Researcher: A methionine on a strand, with an arginine in a nearby loop and a helix alongside, marks this site on a DUF2173 family protein from Pseudomonadota. The target sequence is: MSLKKILVLDGVMTVCRFRDDGVVMEAEGQLSPELMTRLAKFAQWYRRMVSGNTDLLSLFSQMRGWSPSQGWIVRGAETTVCSVGNTVCLVENADASLNQIMQALAEAAHE

The starting binder is a nanobody, numbered sequentially along its chain: EVQLVESGGGLVQAGGSLRLSCVASGIPLFGDPMAWYRQPPGNERDWVATIADDDVAIADSVKGRFTVSRDNAKNTLYLQMNSLEPEDTATYYCWDNDNIIWGQGTLVTVSS

In silico complex, binder last:
């Protein structure tokens, strides 16, 4: 799935695919490469942190489907960062449908 | 002082080929993740290709027509552009991820 298909979803400002070491490999949106680099490094680090906490989620929820994590969302006041696998996007909250965006990210990760 | 200088742009007919070069001075390029971007006239800057170690990614719009490579002995990044189309008309920039720098750009014009 082309990253351009994710970019056209309402609210998506930027999307990129990154290596496990945080290097940006593909990028779409109104981009400074500096912003893309920072986004990818955050996503790399945050994925590791989420993965390290899946046992707590299993204990709290009494469910076992948290490990491995299928993705994550960090919602700020005006912007949100969403990721599945090695694809991450930056989203403006006012216009976004997070369910649609997460589904598109999952399809990109499957491909 | 670290500088990237792109060259090899010019006017070419549709179907033609060009090879762009990006020469670094002041620091060796080897090992740095590098990328090519382009800015069509009146439009936003678009990602074209990335090279990092042995990994290469090429934008879908130019896949099969463009290739990226580097020559560490010459401290140079290349973009080989084949089967050029008028929509490839743009200023092409190289980007060094680790030094966070751009080149000045080189203009490619593809005529019908």

Modeller: The structures and changes in binding I describe are all predictions, and none is a measurement. Each mutant is built on and compared with the reference, meaning the best design so far.

Researcher: Can I order binder Pro33 to Arg with Ala52 to Val without worrying about losing binding?

Modeller: No, predicted binding drops sharply. In the reference, Pro33 in CDR1 rests on target Val23, and the backbone of Ala52 in CDR2 hydrogen-bonds to target Arg19. The mutant has no reliable pose. Both side chains grow, so crowding is plausible, but either could be responsible.

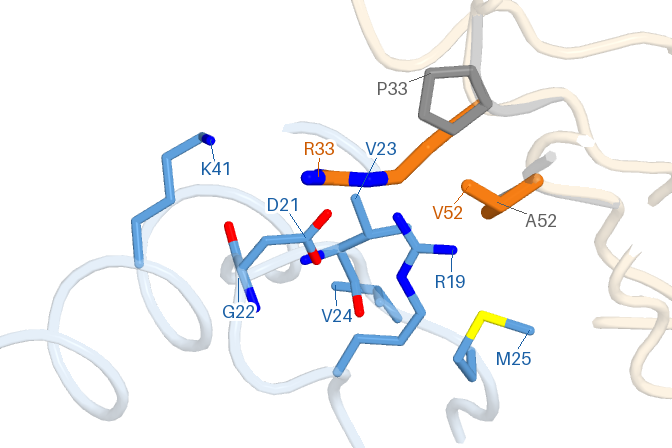
Pro33 to Arg and Ala52 to Val, overlaid on the reference pose near target Arg19 and Val23, with old side chains gray, new ones orange and target residues blue. In every panel, a dashed line is a polar contact in that particular model; the text counts only contacts that most of the models share.

Researcher: How does binding shift, if at all, with Val56 to Thr and Ile100 to Asp?

Modeller: It shifts upward in the prediction, and this mutant becomes the reference. Position 56 in CDR2 only grazes target Met25, before and after. Asp100 in CDR3 lies against target Glu34 as Ile did, now bringing like charges together, while binder Trp95 loses its contact with Glu34. These contacts don't explain the gain, and neither replacement can be credited alone.

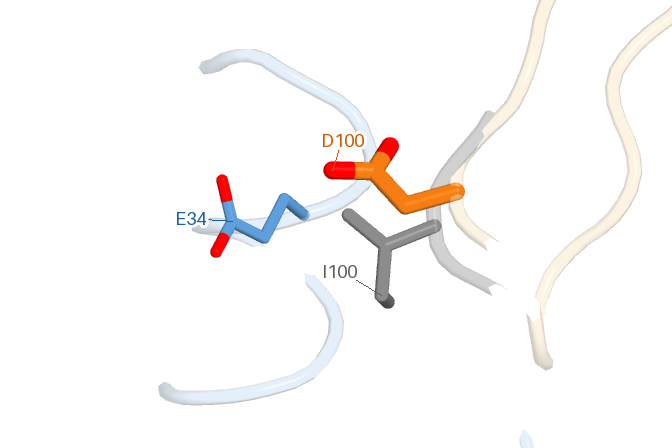
Ile100 to Asp beside target Glu34.

Researcher: Is Asp100 to Lys a gain-of-affinity replacement?

Modeller: No, it greatly reduces predicted affinity. Swapping an acid for a base next to target Glu34 might seem to offer a salt bridge, yet no dependable pose emerges. Charge pairing alone is a poor guide here.

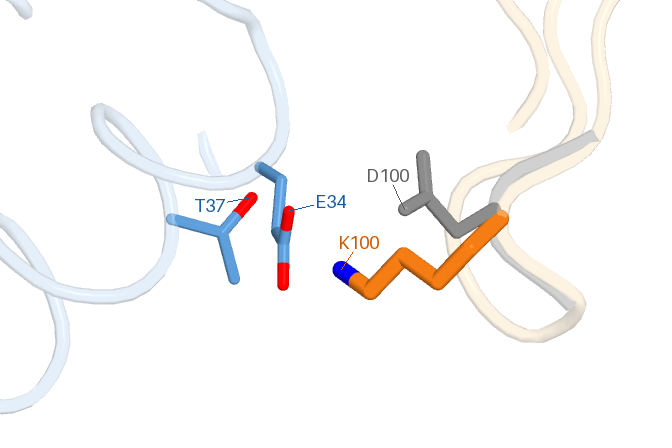
Asp100 to Lys, overlaid on the reference pose near target Glu34 and Thr37.

Researcher: Would Thr50 to Ser with Ala57 to Gly leave the nanobody binding any differently?

Modeller: Yes, far more weakly, as modelled. Both CDR2 residues lie against target Met25 in the reference, and Thr50 also hydrogen-bonds to its backbone. The mutant's placement is uncertain. Each replacement removes a methyl group, which may leave the methionine poorly covered.

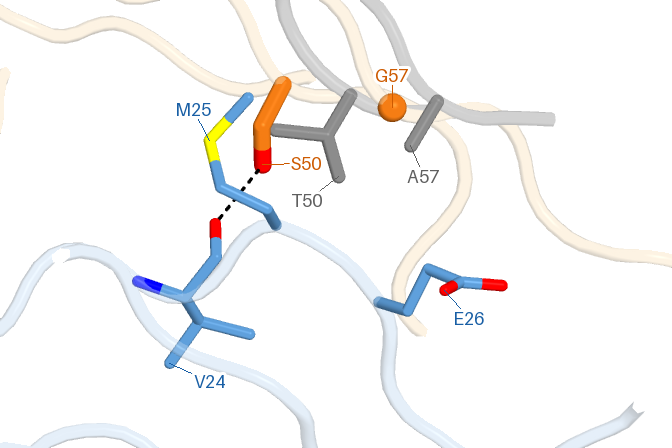
Thr50 to Ser and Ala57 to Gly near target Val24, Met25 and Glu26.

Researcher: How does Asp53 to Thr with Asp55 to Leu stack up against the reference?

Modeller: Far behind it in predicted binding. Both CDR2 aspartates form salt bridges with target Arg19, and the mutant finds no convincing pose. Neutral side chains cannot balance the arginine's charge, a likely reason for the loss.

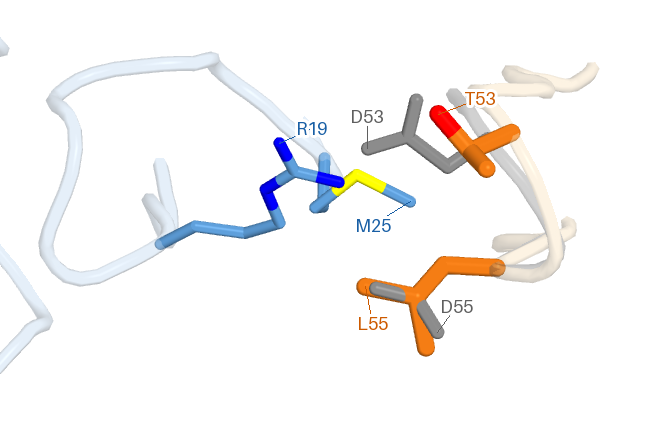
Asp53 to Thr and Asp55 to Leu, overlaid on the reference pose near target Arg19 and Met25.

Researcher: Can I order Asp53 to Trp without risking binding?

Modeller: No, binding is expected to fall steeply. The pose becomes unreliable even with Asp55 still present. Losing the salt bridge from position 53 to target Arg19, adding a bulky ring, or both could account for it.

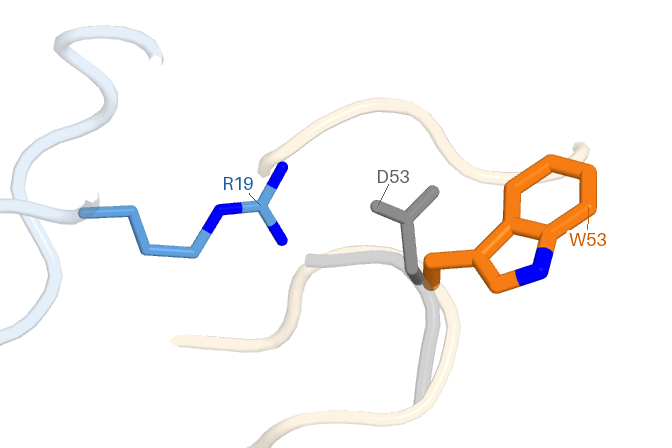
Asp53 to Trp, overlaid on the reference pose beside target Arg19.

Researcher: Could you tell me how binding shifts with Thr56 to Ala and Ala57 to Met?

Modeller: The predicted shift is downward. Position 56 still only brushes target Met25, while Met57 keeps the alanine's contact with Met25 and also reaches target Glu26. The wider contact brings no net benefit, though the cost could come from either replacement.

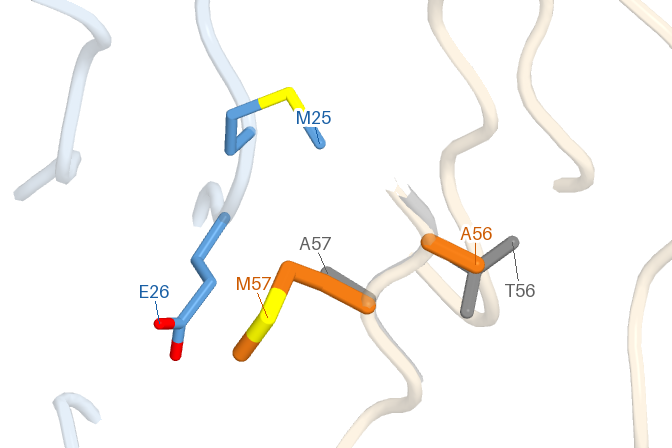
Thr56 to Ala and Ala57 to Met beside target Met25 and Glu26.

Researcher: Does Thr50 to Leu with Asp53 to Glu gain affinity?

Modeller: No, computed affinity is much lower, with no trustworthy pose. Leu lacks the hydroxyl that bonds to the backbone of target Met25. Glu keeps the charge that pairs with target Arg19 but holds it farther out. Either could upset the fit.

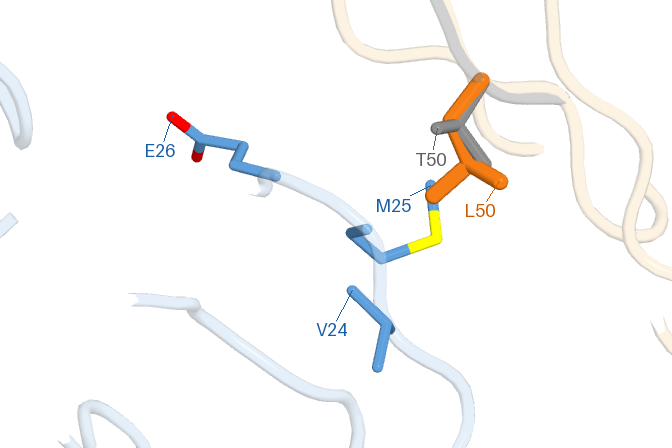
Thr50 to Leu, overlaid on the reference pose near target Val24, Met25 and Glu26.

Researcher: Would Thr50 to Ser on its own bind any differently from the reference?

Modeller: Yes, it is predicted to bind much more weakly, and its pose is unresolved. This replacement therefore does harm even without Gly57. Ser keeps the hydroxyl, so I infer that threonine's methyl matters, either by packing on target Met25 or by orienting the hydrogen bond.

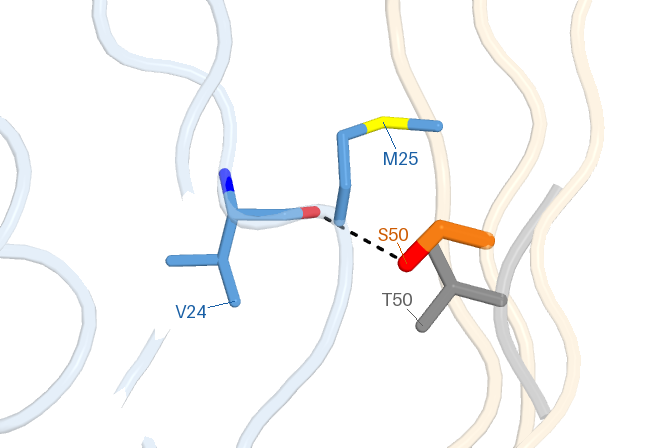
Thr50 to Ser beside target Val24 and Met25.

Researcher: How does Ala52 to Leu with Asn97 to Tyr compare?

Modeller: It falls far behind on predicted binding. In the current reference, Ala52 lightly touches target Arg19, Val23 and Met25, and Asn97 in CDR3 hydrogen-bonds to target Thr37. The mutant has no settled position. Larger side chains may not fit, but their effects can't be separated.

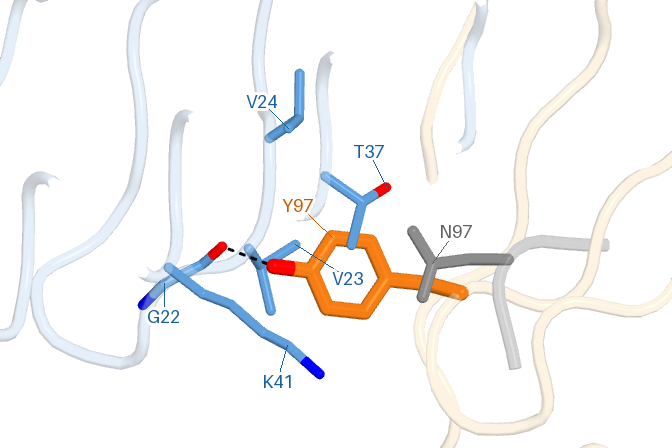
Asn97 to Tyr near target Val23, Val24, Thr37 and Lys41.

Researcher: Can I order Thr50 to Val and count on keeping binding?

Modeller: No, modelled binding drops heavily, and no clear pose remains. Val has nearly threonine's shape but cannot hydrogen-bond to the backbone of target Met25 through its side chain. Together with the Ser result, this suggests the position needs both hydroxyl and methyl.

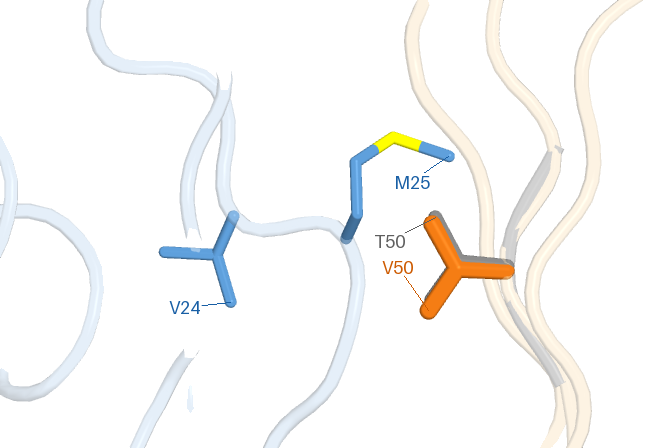
Thr50 to Val, overlaid on the reference pose beside target Val24 and Met25.

Researcher: Which way, if any, does binding shift with Asn97 to Gln?

Modeller: Upward, by the prediction, and this mutant is the new reference. Asn hydrogen-bonds to target Thr37, whereas Gln bonds to the backbone of target Val24 and packs against that residue. Binder Ala57 also gains contact with target Glu26. The extra methylene probably lets the amide reach a better partner while adding some nonpolar contact.

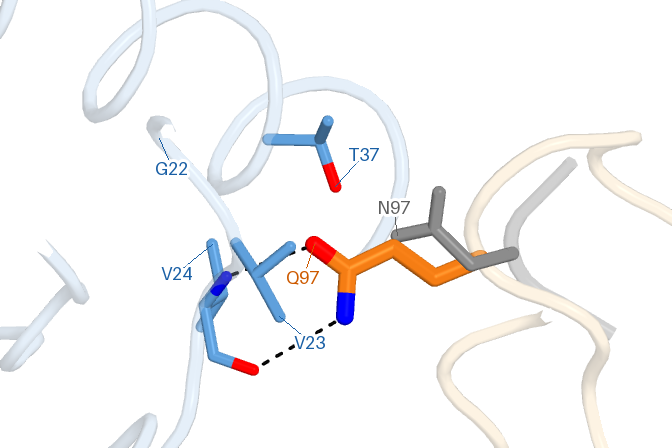
Asn97 to Gln near target Val24 and Thr37.

Researcher: Is binder Pro33 to Leu with Thr56 to Ser a gain in affinity?

Modeller: No, expected affinity is greatly reduced, and the mutant cannot be placed reliably. Pro33 sits on target Val23, while Thr56 has only a glancing contact with target Met25. I suspect the loss of proline's compact, rigid ring, but neither replacement appears alone.

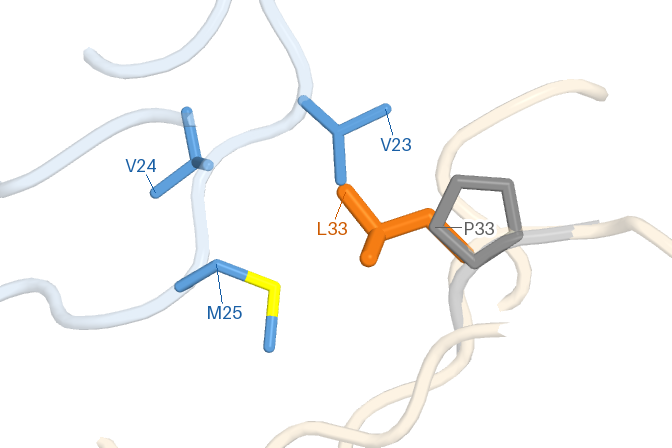
Pro33 to Leu, overlaid on the reference pose near target Val23, Val24 and Met25.

Researcher: Would Asp100 to Gly change how the nanobody binds?

Modeller: No, predicted binding is essentially the same, and the reference stays. Gly makes no lasting target contact, giving up both the packing against target Glu34 and the nearby like charge. Those effects may cancel, or both may be minor, though neither idea explains why Lys fares so badly.

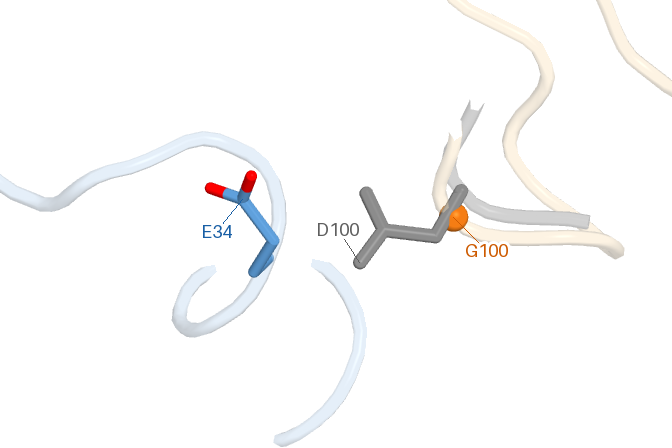
Asp100 to Gly beside target Glu34.

Researcher: Where does Thr50 to Arg with Ala52 to Gly stand against the reference?

Modeller: Far behind, according to the prediction, with no credible pose. Arg puts a long, charged chain where threonine fits against target Met25. Gly could keep the backbone hydrogen bond to target Arg19 but may loosen the loop. The other results at position 50 make Arg a suspect without clearing Gly.

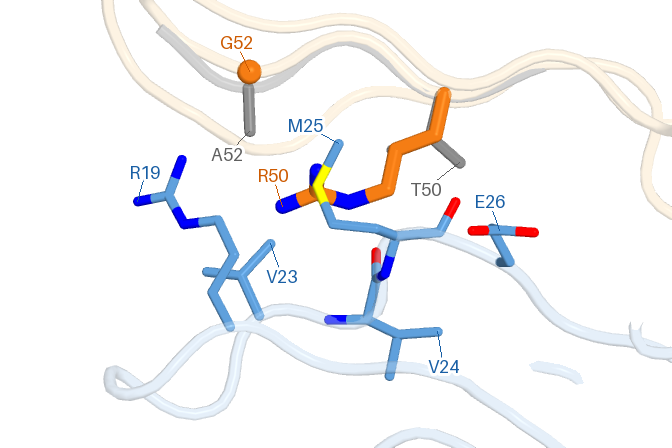
Thr50 to Arg and Ala52 to Gly, overlaid on the reference pose near target Arg19, Val23 and Met25.

Researcher: Can I order Trp95 to Phe without worrying about binding?

Modeller: No, a large drop is predicted. Trp95 in CDR3 rests on target Pro33, and Phe touches both that proline and target Glu34. Elsewhere, binder Trp47 gains contact with target Met25, Ala57 loses target Glu26, and Asp100's charge is no longer close to Glu34. The smaller ring may let the interface settle differently, but the contacts don't account for so large a loss.

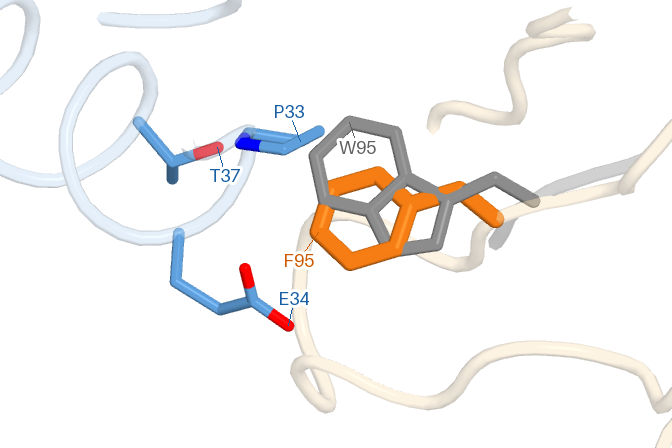
Trp95 to Phe near target Pro33, Glu34 and Thr37.

Researcher: Which design comes out best overall?

Modeller: The one carrying Val56 to Thr, Ile100 to Asp and Asn97 to Gln. Its predicted binding is far better than the starting design's, although the modelled interface is only moderately certain. Its sequence is: EVQLVESGGGLVQAGGSLRLSCVASGIPLFGDPMAWYRQPPGNERDWVATIADDDTAIADSVKGRFTVSRDNAKNTLYLQMNSLEPEDTATYYCWDQDNDIWGQGTLVTVSS

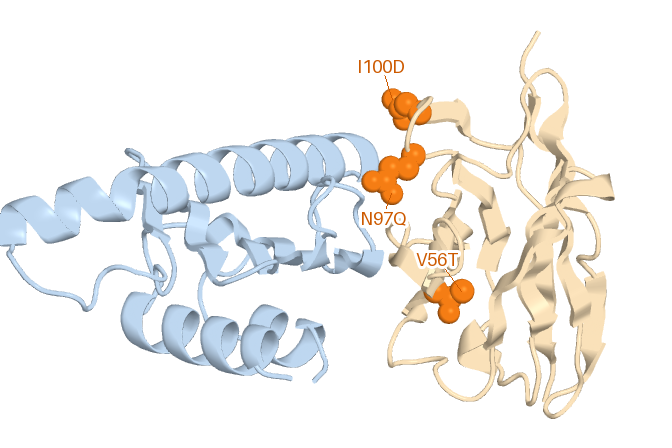
The final complex, with the target pale blue, the binder pale orange and the side chains that differ from the start as orange spheres.

Researcher: What does this target want from a binder?

Modeller: The predictions favor hydrogen bonds to the backbone around target Val24 and Met25, backed by close packing. That means Thr at binder position 50 and Gln at 97. They also favor keeping Asp53 and Asp55 against target Arg19, and Trp95 on target Pro33 in the helix, where framework Tyr37 and Trp102 also pack. Binder Trp47 covers target Glu26 and Ala27.

Compact residues look safest at binder Pro33, Ala52 and Ala57, although that evidence comes only from paired replacements. Position 100 accepts Asp or Gly. The predictions argue against Ser or Val at 50, Trp at 53, Phe at 95 and Lys at 100, and against assuming that an extra contact or an opposite charge will help.